A minibinder against a CARDB domain-containing protein from Streptomyces carminius

The starting design is a 69-residue minibinder that lays its first strand alongside a strand of the target, a CARDB domain-containing protein from Streptomyces carminius.

Target sequence: MWVSVEVTNQGGESASYEIEIRVTGPEGFNATVRATTNVLAPGEQASQAHTAMDMSGAPVPERAEVSIVSVTRAPS

Starting binder: SDSDDDYFTVRITVYADGRITRYYADFRIEEDDDGTVRETARLYDEDGNLLAEKTVTADSDTDLTFTLN

The two are predicted to dock like this:
Amino acid sequence: MWVSVEVTNQGGESASYEIEIRVTGPEGFNATVRATTNVLAPGEQASQAHTAMDMSGAPVPERAEVSIVSVTRAPS
Amino acid sequence: SDSDDDYFTVRITVYADGRITRYYADFRIEEDDDGTVRETARLYDEDGNLLAEKTVTADSDTDLTFTLN
């Protein structure tokens, strides 16, 4: 499973971001993806792509549930 | 934190089993006059349906947790 995270600063202040995403499935699939950005100016965007891997060996779900575990914004 | 109101958006694209599923999240940060920071997170599917919404109160940037469908 591959997960892409794109962050867009829609405000008026430069900031950096850290986002932790959890992907789960009904048969026990559970993977965590952490995406970070450098400082983004107003209107700027950045993206990261990660492999979401379940360490328990659970099957990749046909339809995953996505949760945002944490978001940290650090203004500059 | 004395930050002004601000917001950012996050697009999440999941590639699994030949499928592409997209989600859109919107995060708004609002500071009240008493210095309280209110954070609202909203999650949408690619058709614009609201899947989840959560508001938390904090002194500064803080962890947000909500569950997507």

Binder residues 7, 9, 11, 13 and 15 make backbone hydrogen bonds along the target from Gly11 back to Trp2. Between them, binder Phe8, Val10, Ile12 and Val14 rest on largely hydrophobic side chains, while salt bridges to target Arg73 and Glu62 flank the site. All structures and effects described here come from computed models, not measurements. Each variant is compared with the incumbent, the best design so far.

1. T62P replaces a binder loop threonine that has no lasting contact with the target. The predicted effect on binding is neutral. The proline only grazes target Arg73 and Pro75, probably too lightly to matter, and the starting design stays.

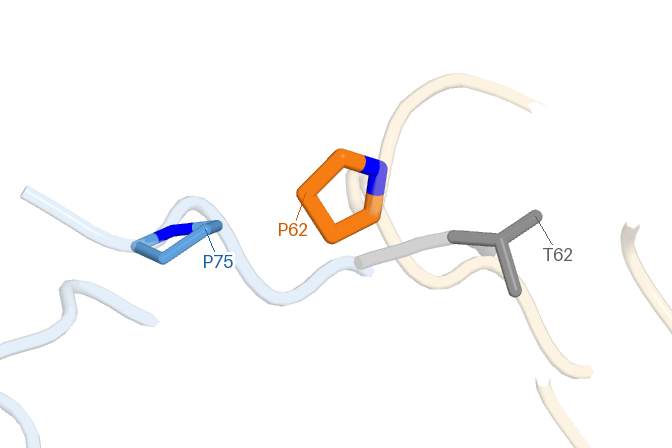
T62P near target Pro75, with the old binder overlaid on the new pose, the old side chain gray, the new one orange and the target blue. Dashes in these pictures mark polar contacts in a single prediction; some don't hold up in repeat predictions, and the text doesn't count them.

2. Y15R/I29Q/L68I changes residues that respectively pack against target Trp2, lean on Arg73 and brush Ser67. The modelled outcome is no real change. The side-chain contacts with Trp2 and Arg73 go, while binder Ile68 gains packing and a backbone hydrogen bond with target Ile68. Losses and gains may cancel.

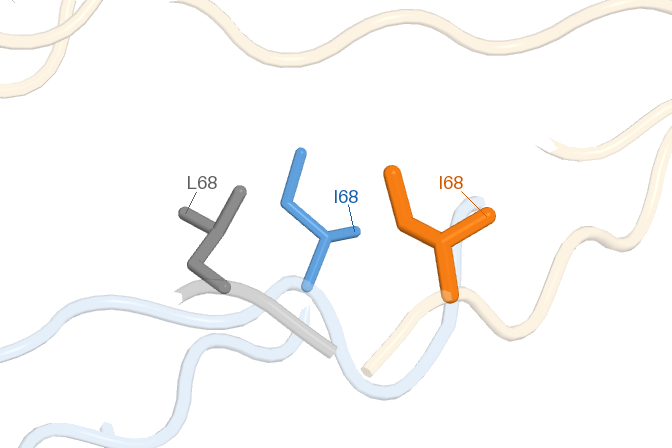
L68I beside target Ile68, with the old binder overlaid on the new pose.

3. T13I alters a residue whose backbone pairs with target Ser4. Computationally, this variant binds comparably to the incumbent. Isoleucine keeps the pairing, plausibly because both side chains are beta-branched and suit a strand.

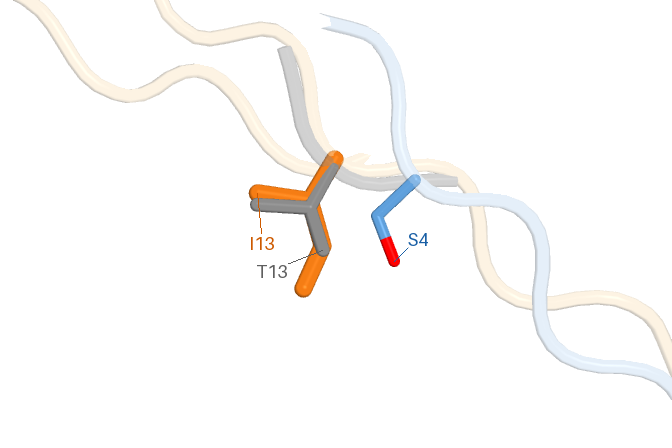
T13I opposite target Ser4.

4. F66L shrinks a side chain in the binder's fifth strand that has no regular partner on the target. The predicted complex is about as tight as before. Leucine skims target residues 68 to 71, apparently burying little surface.

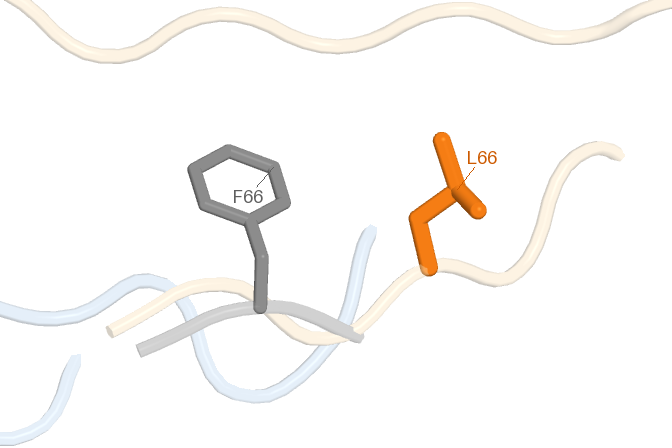
F66L, with the old binder overlaid on the new pose and no target residue near enough to draw.

5. D63I removes a loop charge that just reaches target Thr72. The computed effect is neutral. Isoleucine brushes target Val71, Thr72 and Arg73, but seems to find no pocket for its hydrophobic surface.

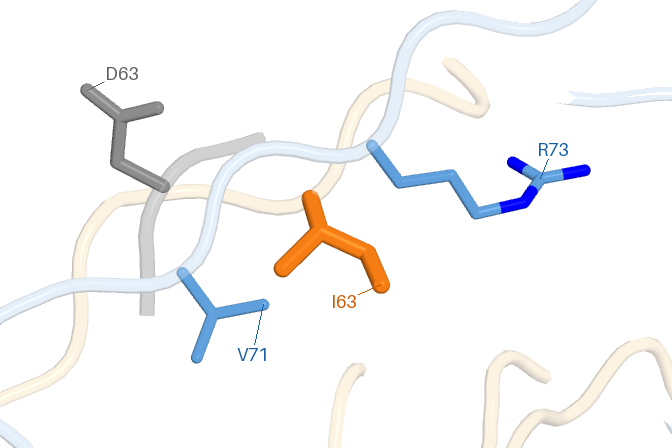
D63I near target Val71 and Arg73, with the old binder superposed on the new pose.

6. D6E/T13I/I29T changes the binder's Asp6, salt-bridged to target Arg73, its Thr13, paired with target Ser4, and its Ile29, which leans on that same arginine. The predicted outcome is essentially unchanged. The bridge and pairing survive, binder Thr29 loses the arginine, and binder Asp63 settles against target Thr72, perhaps an even trade.

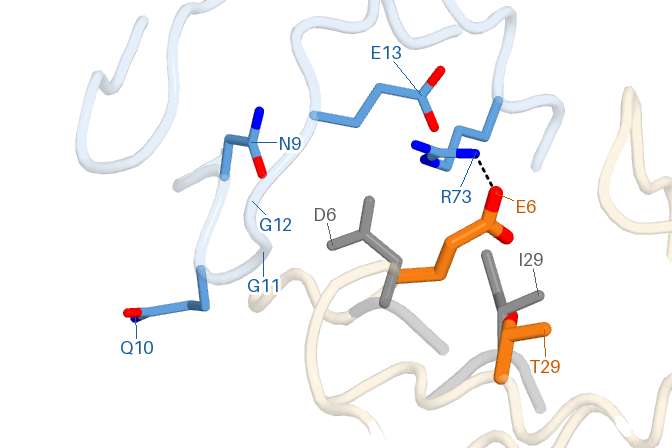
D6E and I29T with target residues Asn9 to Glu13 and Arg73.

7. D6N neutralizes the aspartate that bridges to target Arg73 but also lies near target Glu13. In the model, the variant binds much like the incumbent. Asparagine hydrogen-bonds to the arginine and still lies against it, and relief from repulsion by Glu13 may offset the lost bridge.

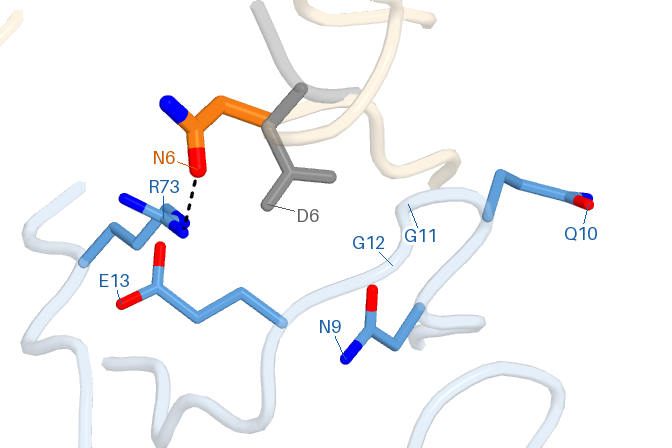
D6N with target Arg73 and the Asn9 to Glu13 segment.

8. D6Y/Y7F/R11K edits the same aspartate, the tyrosine paired with target Gln10 and Gly11, and the arginine paired with target Glu6. With these introduced, predicted binding is no different. The backbone pairing holds, and binder Tyr6 lies against target Arg73 and Glu13, hydrogen-bonding to the latter. Those contacts may stand in for the salt bridge.

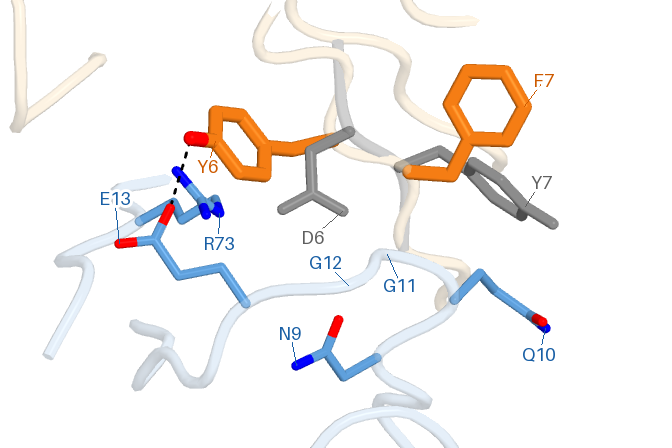
D6Y and Y7F near target Gln10, Gly11, Glu13 and Arg73.

9. D63P puts proline at the loop position that lightly touches target Thr72. The expected effect on binding is neutral. Proline keeps no consistent contact, suggesting that the original one contributes little.

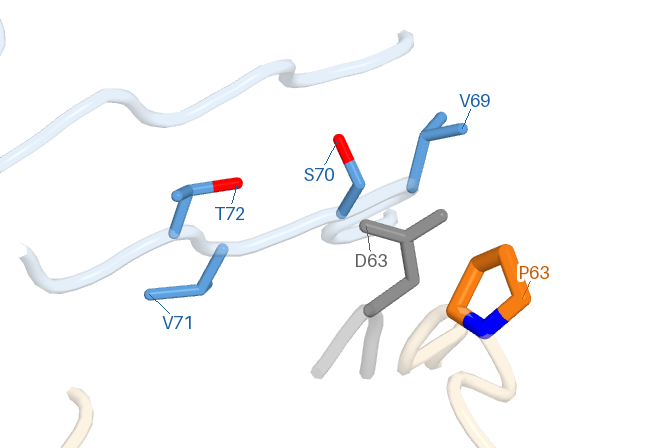
D63P with target residues Val69 to Thr72.

10. L68Q puts a polar group where the binder's tail grazes target Ser67. The computed outcome is no appreciable change. Glutamine makes a backbone hydrogen bond with target Ile68, as isoleucine does in variant 2, so that bond alone seems insufficient to help.

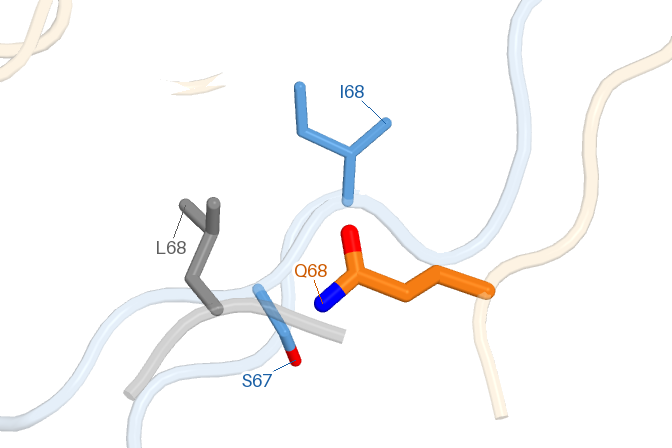
L68Q beside target Ser67 and Ile68, with the old binder overlaid on the new pose.

11. T13I/Y15W/T65Y changes the residues paired with target Ser4 and Trp2, plus a threonine with no persistent contact. Computationally, binding is on a par with the incumbent. Both pairings remain, binder Trp15 rests on target Trp2 as tyrosine did, and binder Tyr65 only skims target Val71. The extra aromatic bulk appears largely unused.

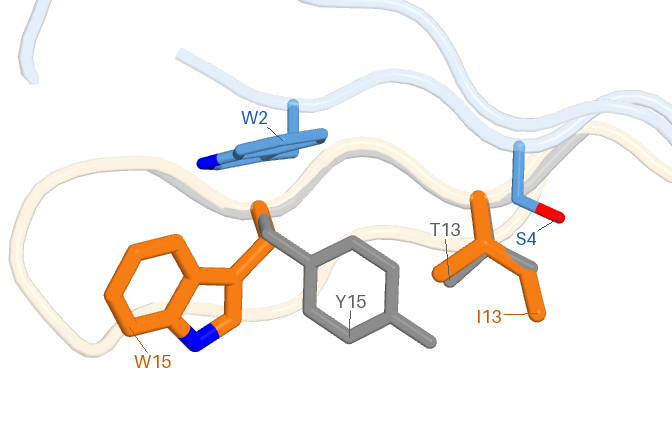
Y15W and T13I opposite target Trp2 and Ser4.

12. R11E reverses the charge of the residue whose backbone pairs with target Glu6. The modelled complex is about equally tight. The pairing persists although two acids now lie close together. The incumbent's arginine makes no salt bridge here, which may explain the tolerance.

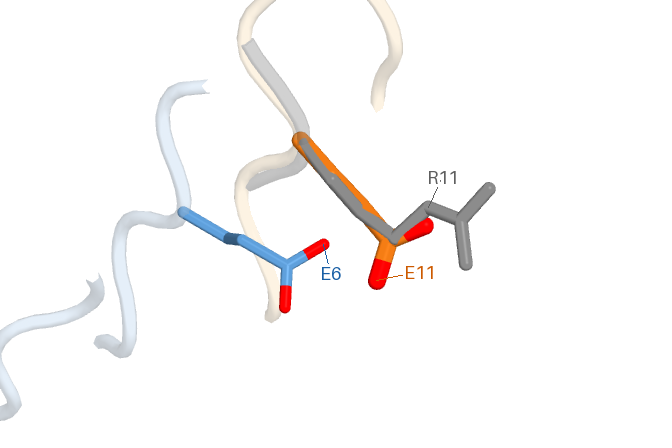
R11E opposite target Glu6.

13. D61W replaces a loop aspartate salt-bridged to target Arg73. The predicted effect is neutral. Tryptophan lies against the arginine instead, and since aromatic rings are good partners for arginine, one interaction may substitute for the other.

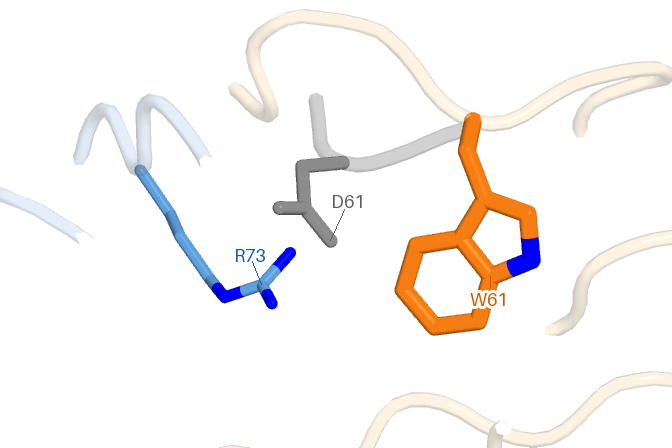
D61W beside target Arg73, with the old binder superposed on the new pose.

14. F8W/I12A/N69G changes binder Phe8, seated against target Tyr17, Val71 and Arg73, binder Ile12, against target Ile21, Val66 and Ile68, and a terminal asparagine without a settled partner. The predicted outcome is a large decline, and the variant is dropped. The binder can no longer be placed reliably, so there are no new contacts to read. Tryptophan may crowd its site, or alanine may leave a hydrophobic cavity, but no single edit can be blamed.

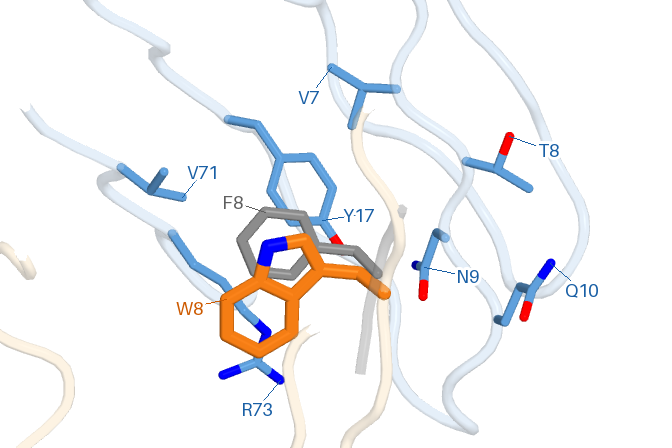
F8W with surrounding target residues, including Tyr17, Val71 and Arg73.

15. I12F/Y15I/R19N alters that same isoleucine, the tyrosine on target Trp2 and the arginine bridged to target Glu62. In the model, this binder performs comparably to the incumbent. Its Phe12 reaches target Val5, Ile19, Ile21 and Ile68, its Ile15 still meets Trp2, and its Asn19 hydrogen-bonds to the Glu62 backbone. Binder Val10 also picks up target Val7. The hydrophobic patch apparently has room for a larger residue.

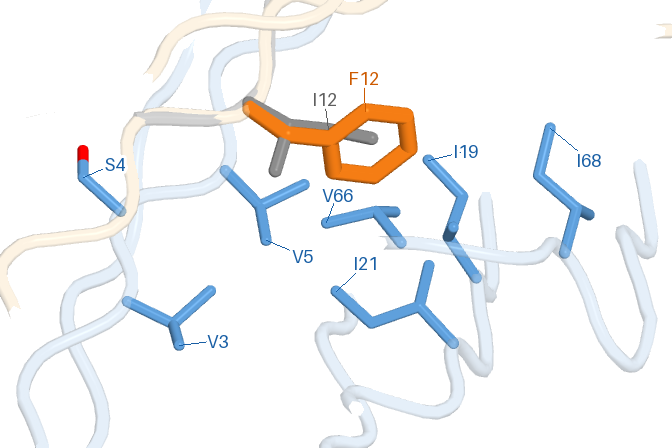
I12F among target residues including Val5, Ile19, Ile21, Val66 and Ile68.

16. V10L/D61E/L68V changes residues that respectively rest on target Ile19, bridge to Arg73 and graze Ser67. Predicted binding is no different, so the starting design is still the incumbent. Binder Leu10 adds target Val7, and binder Val68 pairs with the backbone of target Ile68. Binder Glu61 loses the bridge and approaches target Glu13, possibly cancelling those gains.

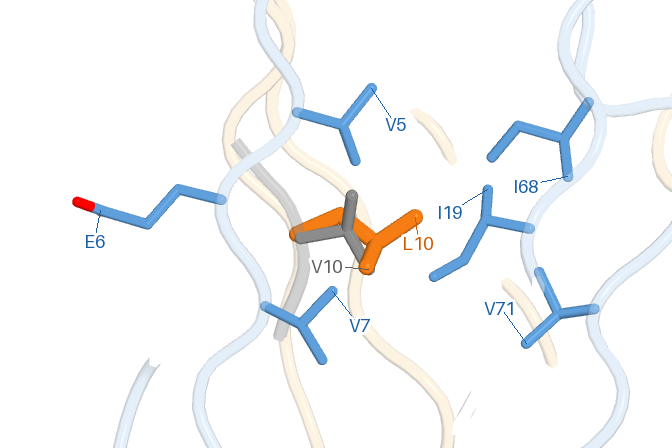
V10L with nearby target residues, including Val7 and Ile19.

17. D6E/T13I/E39L edits the aspartate bridged to target Arg73, the threonine paired with target Ser4, and a third-strand glutamate with no stable target contact. The predicted effect is favorable, and all three edits pass into the new incumbent. Binder Glu6 keeps the bridge and hydrogen-bonds to the backbone of target Gly12 and Glu13, binder Ile13 keeps its pairing, and binder Leu39 just touches target Val71. Elsewhere, binder Asp63 meets target Ala74, and binder Leu68 pairs with the backbone of target Val69.

Variant 6 shares D6E/T13I without a gain, which points to adding Leu39, retaining Ile29, or both. Replacing a charge with leucine near target Val71 could help the binder's tail settle, though that edit is not tested alone.

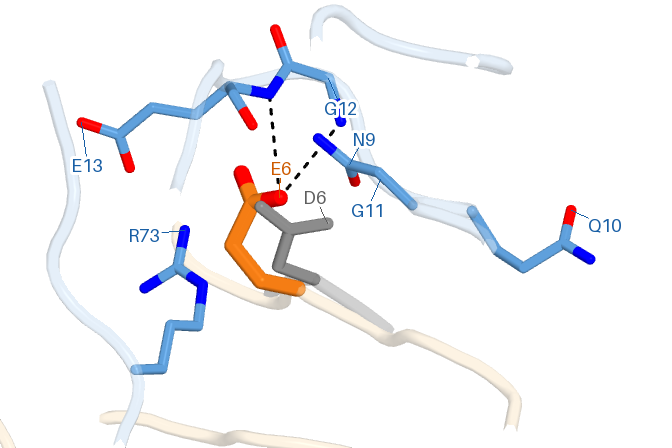
D6E near target Gly12, Glu13 and Arg73.

18. I13D puts an acid in place of the newly acquired isoleucine, whose backbone pairs with target Ser4. The predicted outcome is an improvement, and the edit is kept. The pairing is unchanged, but binder Arg11 now lies against target Glu6 and forms a salt bridge with it. Binder positions 11 and 13 share a face of the strand, so the aspartate may help orient the arginine in a way that threonine and isoleucine do not.

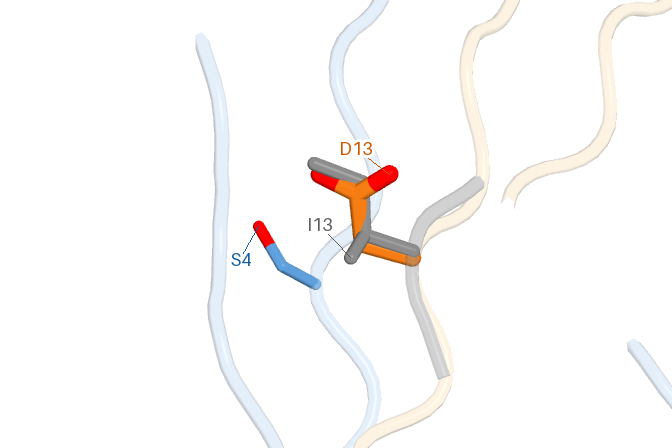
I13D opposite target Ser4.

The best design carries D6E/T13D/E39L relative to the start and is predicted to bind far better, with a confidently modelled interface.

Final binder: SDSDDEYFTVRIDVYADGRITRYYADFRIEEDDDGTVRLTARLYDEDGNLLAEKTVTADSDTDLTFTLN

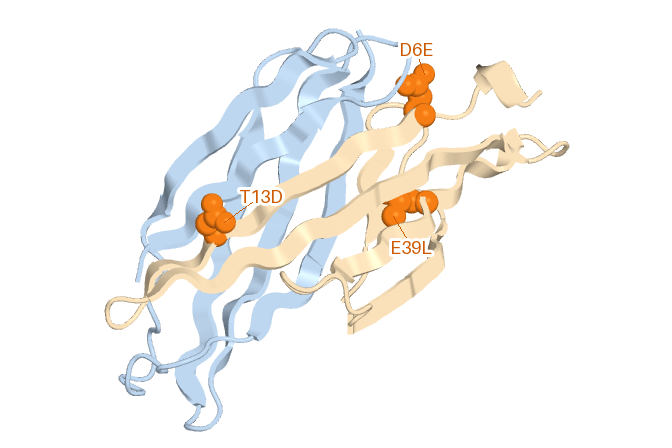
The whole final complex, with the target pale blue, the binder pale orange and side chains that differ from the start as orange spheres.

The predictions favor a binder that pairs with two target strands. Binder residues 7 to 15 follow target Gly11 back to Trp2, while binder Leu64, Phe66, Leu68 and Asn69 make backbone bonds along target Arg73, Val71 and Val69. Between these strands, the target's nonpolar surface suits hydrophobic side chains at binder positions 8, 10 and 12, supported by Val14, Tyr23, Phe27 and Leu39.

Around that core, the favored arrangement is polar, with binder Glu6 reaching target Arg73 and the Gly12 backbone, and binder Arg11 bridging to target Glu6 with Asp13 beside it. Binder positions 6 and 15 tolerate varied side chains, and isolated edits at 61 to 63, 66 or 68 bring no predicted gain. The combination to avoid is enlarging Phe8 while cutting back Ile12, which, together with N69G, gives the only large predicted loss.